User: The target is replication factor A protein 3 from Pucciniomycotina, possibly just one domain: MERPTPRVNSARLQDHIGKTVRLIGKVISLEGESALLETSDSGQVTVKLSRTSNFADVYVEVIGRVSEDLSITELASINMGDKIDMDLVEKTVELTHRHPDIFPSSE

The starting minibinder is: QYLSKEEKVEKIAEEEGFPESMKFMKKIFVEDDGFPSLSKLKKLLKVLKKEGIKQVNALALFLLKKSKDKEIKKYAKNFLNQ

Predicted structure:
Amino acid sequence: MERPTPRVNSARLQDHIGKTVRLIGKVISLEGESALLETSDSGQVTVKLSRTSNFADVYVEVIGRVSEDLSITELASINMGDKIDMDLVEKTVELTHRHPDIFPSSE
Amino acid sequence: QYLSKEEKVEKIAEEEGFPESMKFMKKIFVEDDGFPSLSKLKKLLKVLKKEGIKQVNALALFLLKKSKDKEIKKYAKNFLNQ
Repeated sequence: MERPTPRVNSARLQDHIGKTVRLIGKVISLEGESALLETSDSGQVTVKLSRTSNFADVYVEVIGRVSEDLSITELASINMGDKIDMDLVEKTVELTHRHPDIFPSSE
Repeated sequence: QYLSKEEKVEKIAEEEGFPESMKFMKKIFVEDDGFPSLSKLKKLLKVLKKEGIKQVNALALFLLKKSKDKEIKKYAKNFLNQ
């Protein structure tokens, strides 16, 4: 059984190059085959969209592979509605990495 | 109208506009393959409370209402009575 996919913010992307991550962000713009998301730690990330992408809500969760330029290539996404507490998201991301005994994938 | 403690918390969360945040909390902390083990639950709720995550009480109410594990329900009930 593979470990759960770690949750990240902008600051953690560089530690996950080449790996699959989960990231929740606010959609700032959609431009053809890419989207710009604002992250829980107030950074920005470019998501290279899949052919079947359906970013329809203000907030989305992206599961994808981190590239060396720190963009994410989308493997899957989930629309998360228009009302997400991004401070809660940020606390949750950092909590998962502080508690590897609860969240072993977060190293 | 008389509501249970669980129903009051759920109603307040809906009226405060947090249903998406509760979906987020359930998704992150209650896996689709089953509820967390009692050992993981104890650690999780304690950590969420220590970190000041207000939604921990709603998560505990969800576990009390929806868990099929009698020991998890007992722990969630005790957590809410603290």

Where do they meet?

Advisor: Binder Phe24 and Phe29 lie against a hydrophobic surface that includes target Leu88, Val89, Thr92 and Phe103. Binder Lys27, Lys43 and Glu51 form salt bridges with target Glu61, Asp101 and Arg98, respectively. All structures and binding changes here are computed by a model, not measured.

User: What happens if binder Val47 goes to Ile?

Advisor: Predicted affinity falls. Both side chains touch target Leu95, His99 and Ile102, and binder Asp32 gains a salt bridge to target Arg7, so the contacts don't explain the drop.

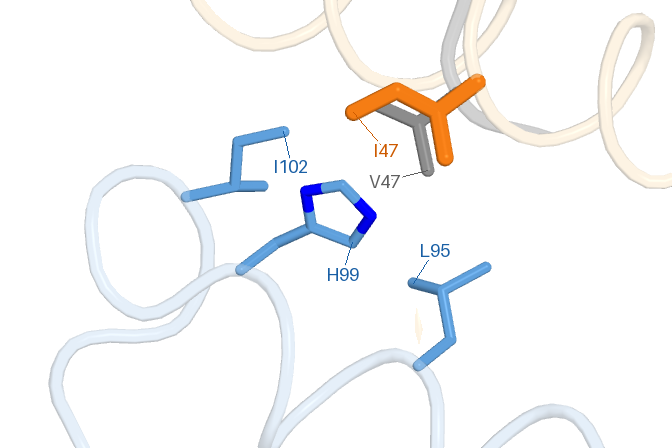
Val47 to Ile beside target Leu95, His99 and Ile102, with the old side chain gray, the new one orange and target residues blue. These views use one predicted model apiece and draw its polar contacts as dashes; some don't hold up in repeat predictions, and the text doesn't count them.

User: How about Glu20 to Arg, Phe29 to Met and Glu51 to Gln?

Advisor: This design is much less likely to bind, by the model, which cannot place it reliably. The edits remove the charge paired with target Arg98, remove the ring against target Thr92 and Phe103, and put a positive charge beside target Lys83. Any could contribute.

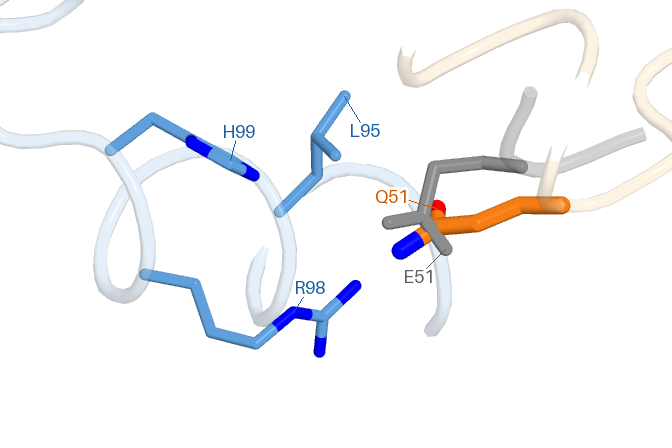
Glu51 to Gln, with target Leu95, Arg98 and His99.

User: And Lys27 to Arg, Ile28 to Ala and Ala76 to Val?

Advisor: It is predicted to bind more tightly and becomes the current lead. Arg27 keeps the bridge to target Glu61 and also reaches target Ile78 and Met80. Ala28 still touches target Arg7, while position 76 stays off the interface. Binder Lys23 gains a hydrogen bond to target Asn79's backbone. This design alone cannot divide the credit.

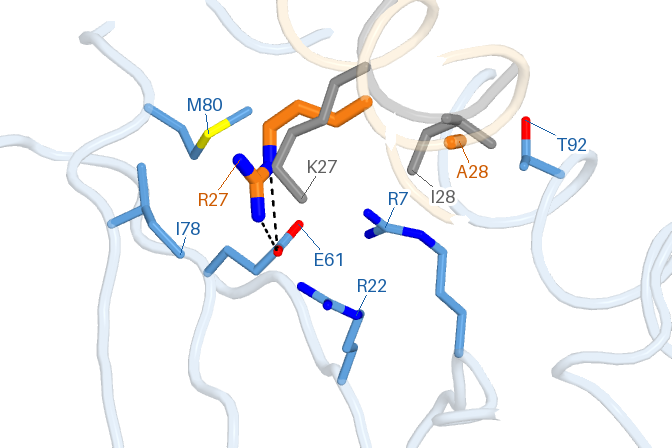
Lys27 to Arg and Ile28 to Ala, with target Arg7, Glu61, Ile78 and Met80.

User: What if Ala28 goes back to Ile?

Advisor: Expect a weaker binder, so alanine stays. Isoleucine adds contact with target Thr92, but binder Lys23 loses its bond to target Asn79. The branched side chain may shift how this helix sits.

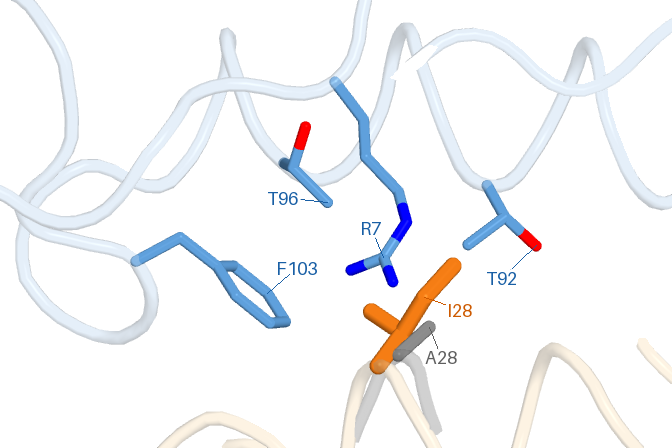
Ala28 to Ile, with target Arg7 and Thr92.

User: What about Phe29 to Ile, Asp32 to Tyr and Lys43 to Phe?

Advisor: Predicted affinity falls sharply, and no dependable complex emerges. Asp32 and Lys43 supply the lead's salt bridges to target Arg7 and Asp101, which aromatic rings cannot replace. The ring against target Phe103 goes too, so the cause may be shared.

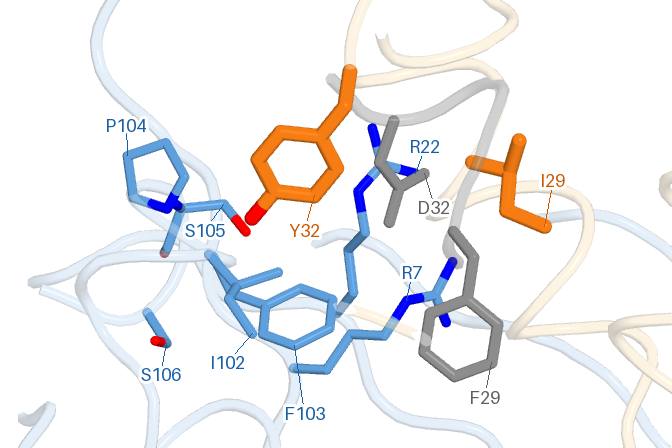
Asp32 to Tyr and Phe29 to Ile, overlaid on the earlier design's pose, near target Arg7 and Phe103.

User: And Phe24 to Ile?

Advisor: The design is predicted to bind more weakly. Isoleucine keeps target Leu88 and Val89 and picks up Ile84, but loses target Arg7, Ile24 and Thr92. A broad ring probably covers this patch better.

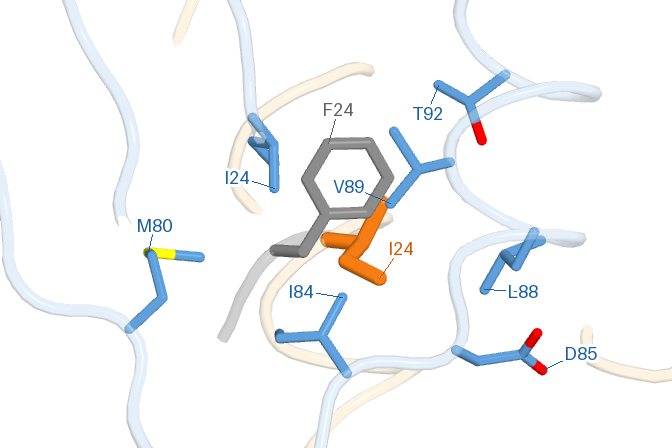
Phe24 to Ile, with target Ile24, Ile84, Leu88, Val89 and Thr92.

User: What does Lys40 to Leu do?

Advisor: It makes binding less likely, by the model. Both residues touch target Ile102, but only lysine can hydrogen-bond to its backbone, which may account for the difference.

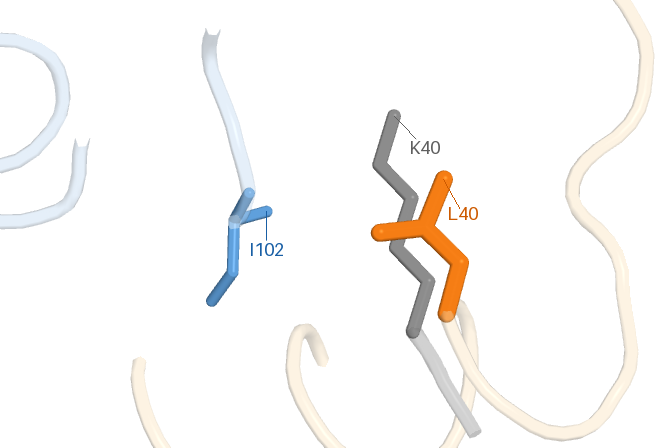
Lys40 to Leu beside target Ile102.

User: And Ser21 to Asp?

Advisor: Predicted affinity rises, making this the current lead. Serine only grazes the target, whereas aspartate hydrogen-bonds to target Asp85's backbone and rests against Leu88. That seems to outweigh the repulsion between the two aspartates.

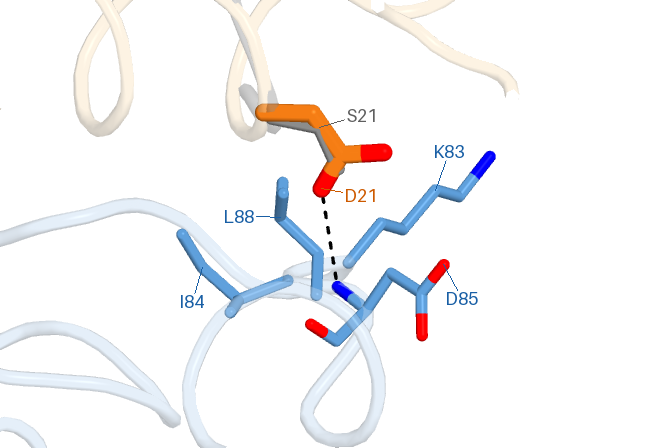
Ser21 to Asp, with target Asp85 and Leu88.

User: Suppose Asp21 goes to Ser, Lys23 to Phe and Lys40 to Met?

Advisor: A much weaker binder is expected. Ser21 lets go of target Asp85, and Phe23 keeps target Met80 but loses the bond to Asn79. Met40 rests on target Ile102. Binder Glu20 also loses contacts, suggesting that this end of the helix loosens.

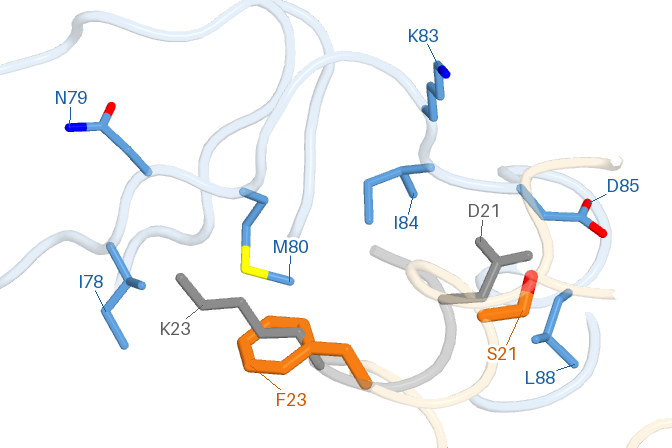
Lys23 to Phe and Asp21 to Ser, with target Asn79, Met80 and Asp85.

User: What about Asp21 to Tyr?

Advisor: Predicted affinity drops steeply. A backbone-to-backbone bond to target Asp85 replaces the side chain's bond, and contact with target Leu88 disappears. The ring is probably too bulky for this spot.

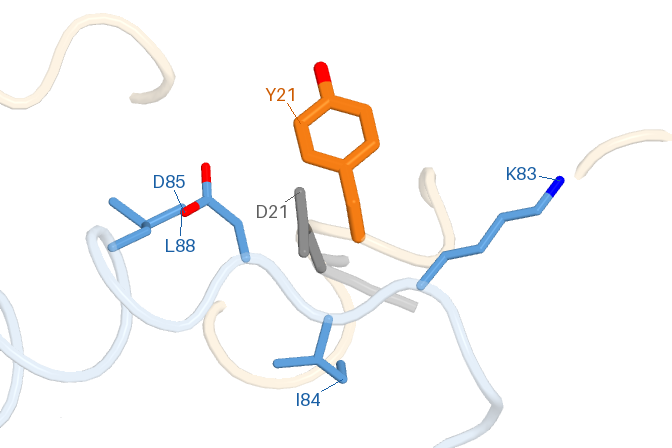
Asp21 to Tyr, with target Asp85 and Leu88.

User: And Arg27 to Ala, Ala28 to Lys and Ile53 to Ser?

Advisor: By the model, binding is far less likely, with no trustworthy placement. The edits remove the partner of target Glu61, put a positive charge near target Arg7, and shrink the side chain covering target Leu88 and Lys91. Their effects can't be separated.

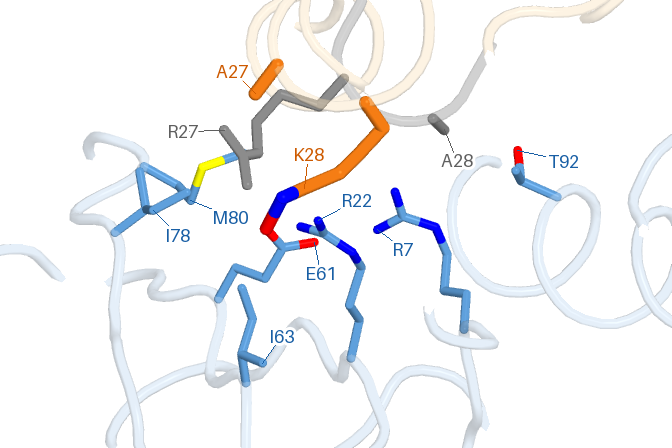
Arg27 to Ala and Ala28 to Lys, with target Arg7, Glu61, Ile78 and Met80.

User: How does Lys23 to Arg fare?

Advisor: It is predicted to bind more weakly. Arginine retains both the bond to target Asn79's backbone and the contact with target Met80, leaving the decline unexplained.

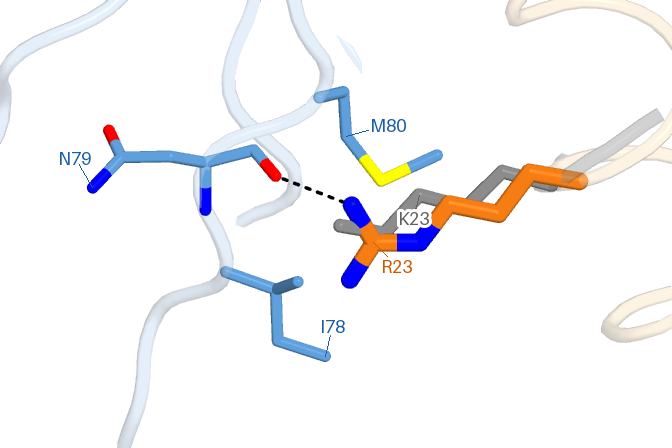
Lys23 to Arg, with target Asn79 and Met80.

User: And Arg27 to Tyr with Leu48 to Arg?

Advisor: This is expected to be a far weaker binder, and its position on the target is uncertain. Tyrosine cannot form a salt bridge with target Glu61. Leu48 only brushes target Leu95, but a charge there might disturb the binder's own packing.

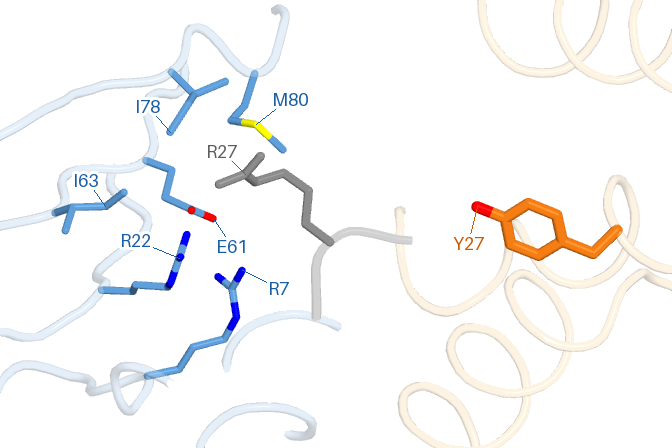
Arg27 to Tyr, overlaid on the earlier design's pose, with target Glu61, Ile78 and Met80.

User: What about Arg27 to Phe with Phe29 to Leu?

Advisor: Predicted affinity falls a long way. Phe27 gives up target Glu61, Ile78 and Met80 and merely skims Arg7. Leu29 keeps target Phe103 but loses Thr92. Both edits cost contacts, so either may be responsible.

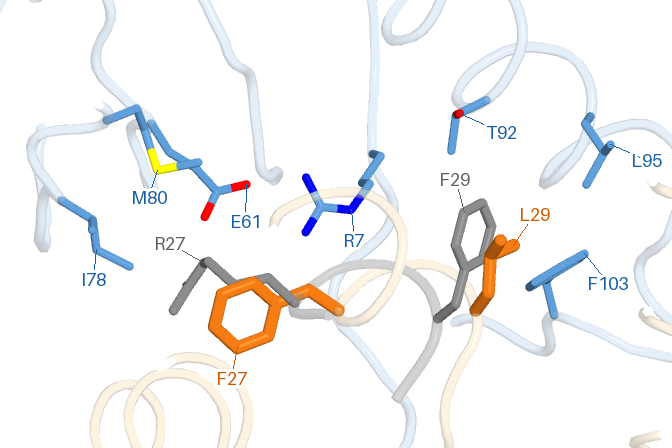
Arg27 to Phe and Phe29 to Leu, with target Arg7, Glu61, Thr92 and Phe103.

User: And Glu20 to Asp with Val47 to Ile?

Advisor: The pair is predicted to bind more tightly and becomes the current lead. Asp20 keeps the bond to target Asp82's backbone and adds one to Lys83's. Ile47 touches target Leu95 and His99, as valine does. Since Ile47 alone lowers predicted affinity in the starting design, Asp20 is the likelier cause, though it is never tested alone.

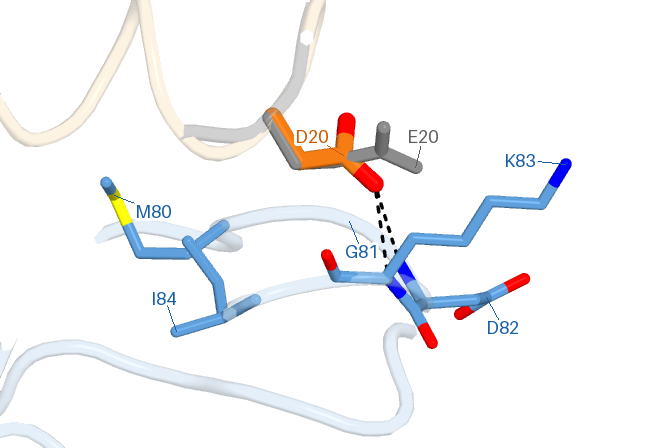
Glu20 to Asp, with target Gly81, Asp82, Lys83 and Ile84.

User: What happens with Phe18 to Trp and Leu41 to Ala?

Advisor: The model makes this design less likely to bind. Neither position holds a lasting contact with the target, before or after. Altered packing within the binder is a possible reason.

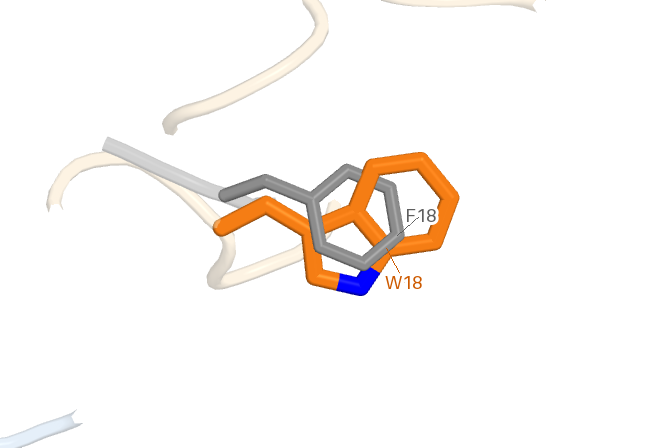
Phe18 to Trp, with no target residue near enough to draw.

User: And Ala28 to Gln?

Advisor: Predicted affinity is essentially unchanged, so the lead keeps alanine. Glutamine hydrogen-bonds to target Arg7 and touches Thr92, but binder Asp32 and Lys43 lose their bridges to target Arg7 and Asp101. Gains and losses may cancel, and size alone evidently doesn't explain isoleucine's result here.

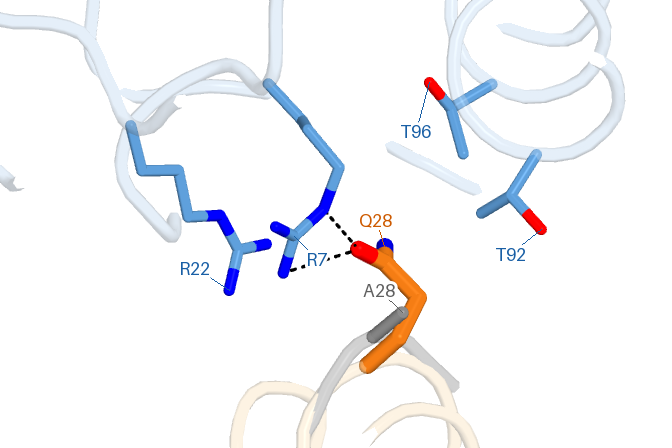
Ala28 to Gln, with target Arg7 and Thr92.

User: What about Ile12 to Glu, Glu31 to Asp and Lys65 to Arg?

Advisor: It is predicted to bind much more weakly. None of these positions consistently touches the target, yet binder Lys43 and Glu51 lose bonds to target Asp101 and Lys91. The effect is presumably indirect, perhaps from a charge at position 12 unsettling the fold.

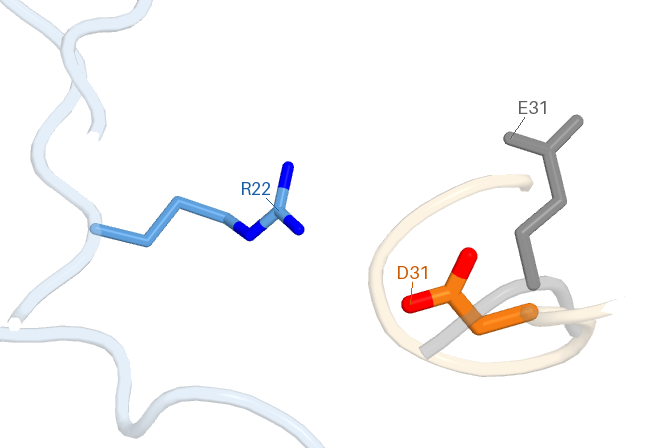
Glu31 to Asp near target Arg22.

User: Which design is best overall, and what does this target want?

Advisor: The best carries Glu20 to Asp, Ser21 to Asp, Lys27 to Arg, Ile28 to Ala, Val47 to Ile and Ala76 to Val, and is expected to be a much stronger binder than the start: QYLSKEEKVEKIAEEEGFPDDMKFMKRAFVEDDGFPSLSKLKKLLKILKKEGIKQVNALALFLLKKSKDKEIKKYVKNFLNQ

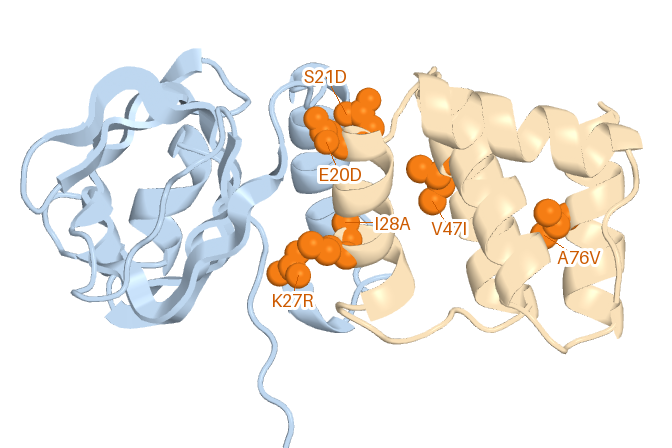
The final complex, with the target pale blue, the binder pale orange and side chains that differ from the start as orange spheres.

The predictions favor a hydrophobic center, with binder Phe24 spanning target Ile24, Leu88, Val89 and Thr92, and binder Phe29 against target Phe103. Beside it, they favor short aspartates at binder positions 20 and 21 and lysine at 23, all bonding to the target's backbone. Binder Arg27 reaches target Glu61, and alanine or glutamine suits position 28. Binder Asp32, Lys43 and Glu51 complement target Arg7, Asp101 and Arg98, although they and positions 20, 27 and 29 are only edited in combination.

The predictions disfavor tyrosine at 21, arginine at 23, isoleucine at 24 or 28, and leucine at 40. Every design without a positive charge at 27 fares much worse. Edits away from the interface also call for caution, since they can lower predicted affinity without touching the target.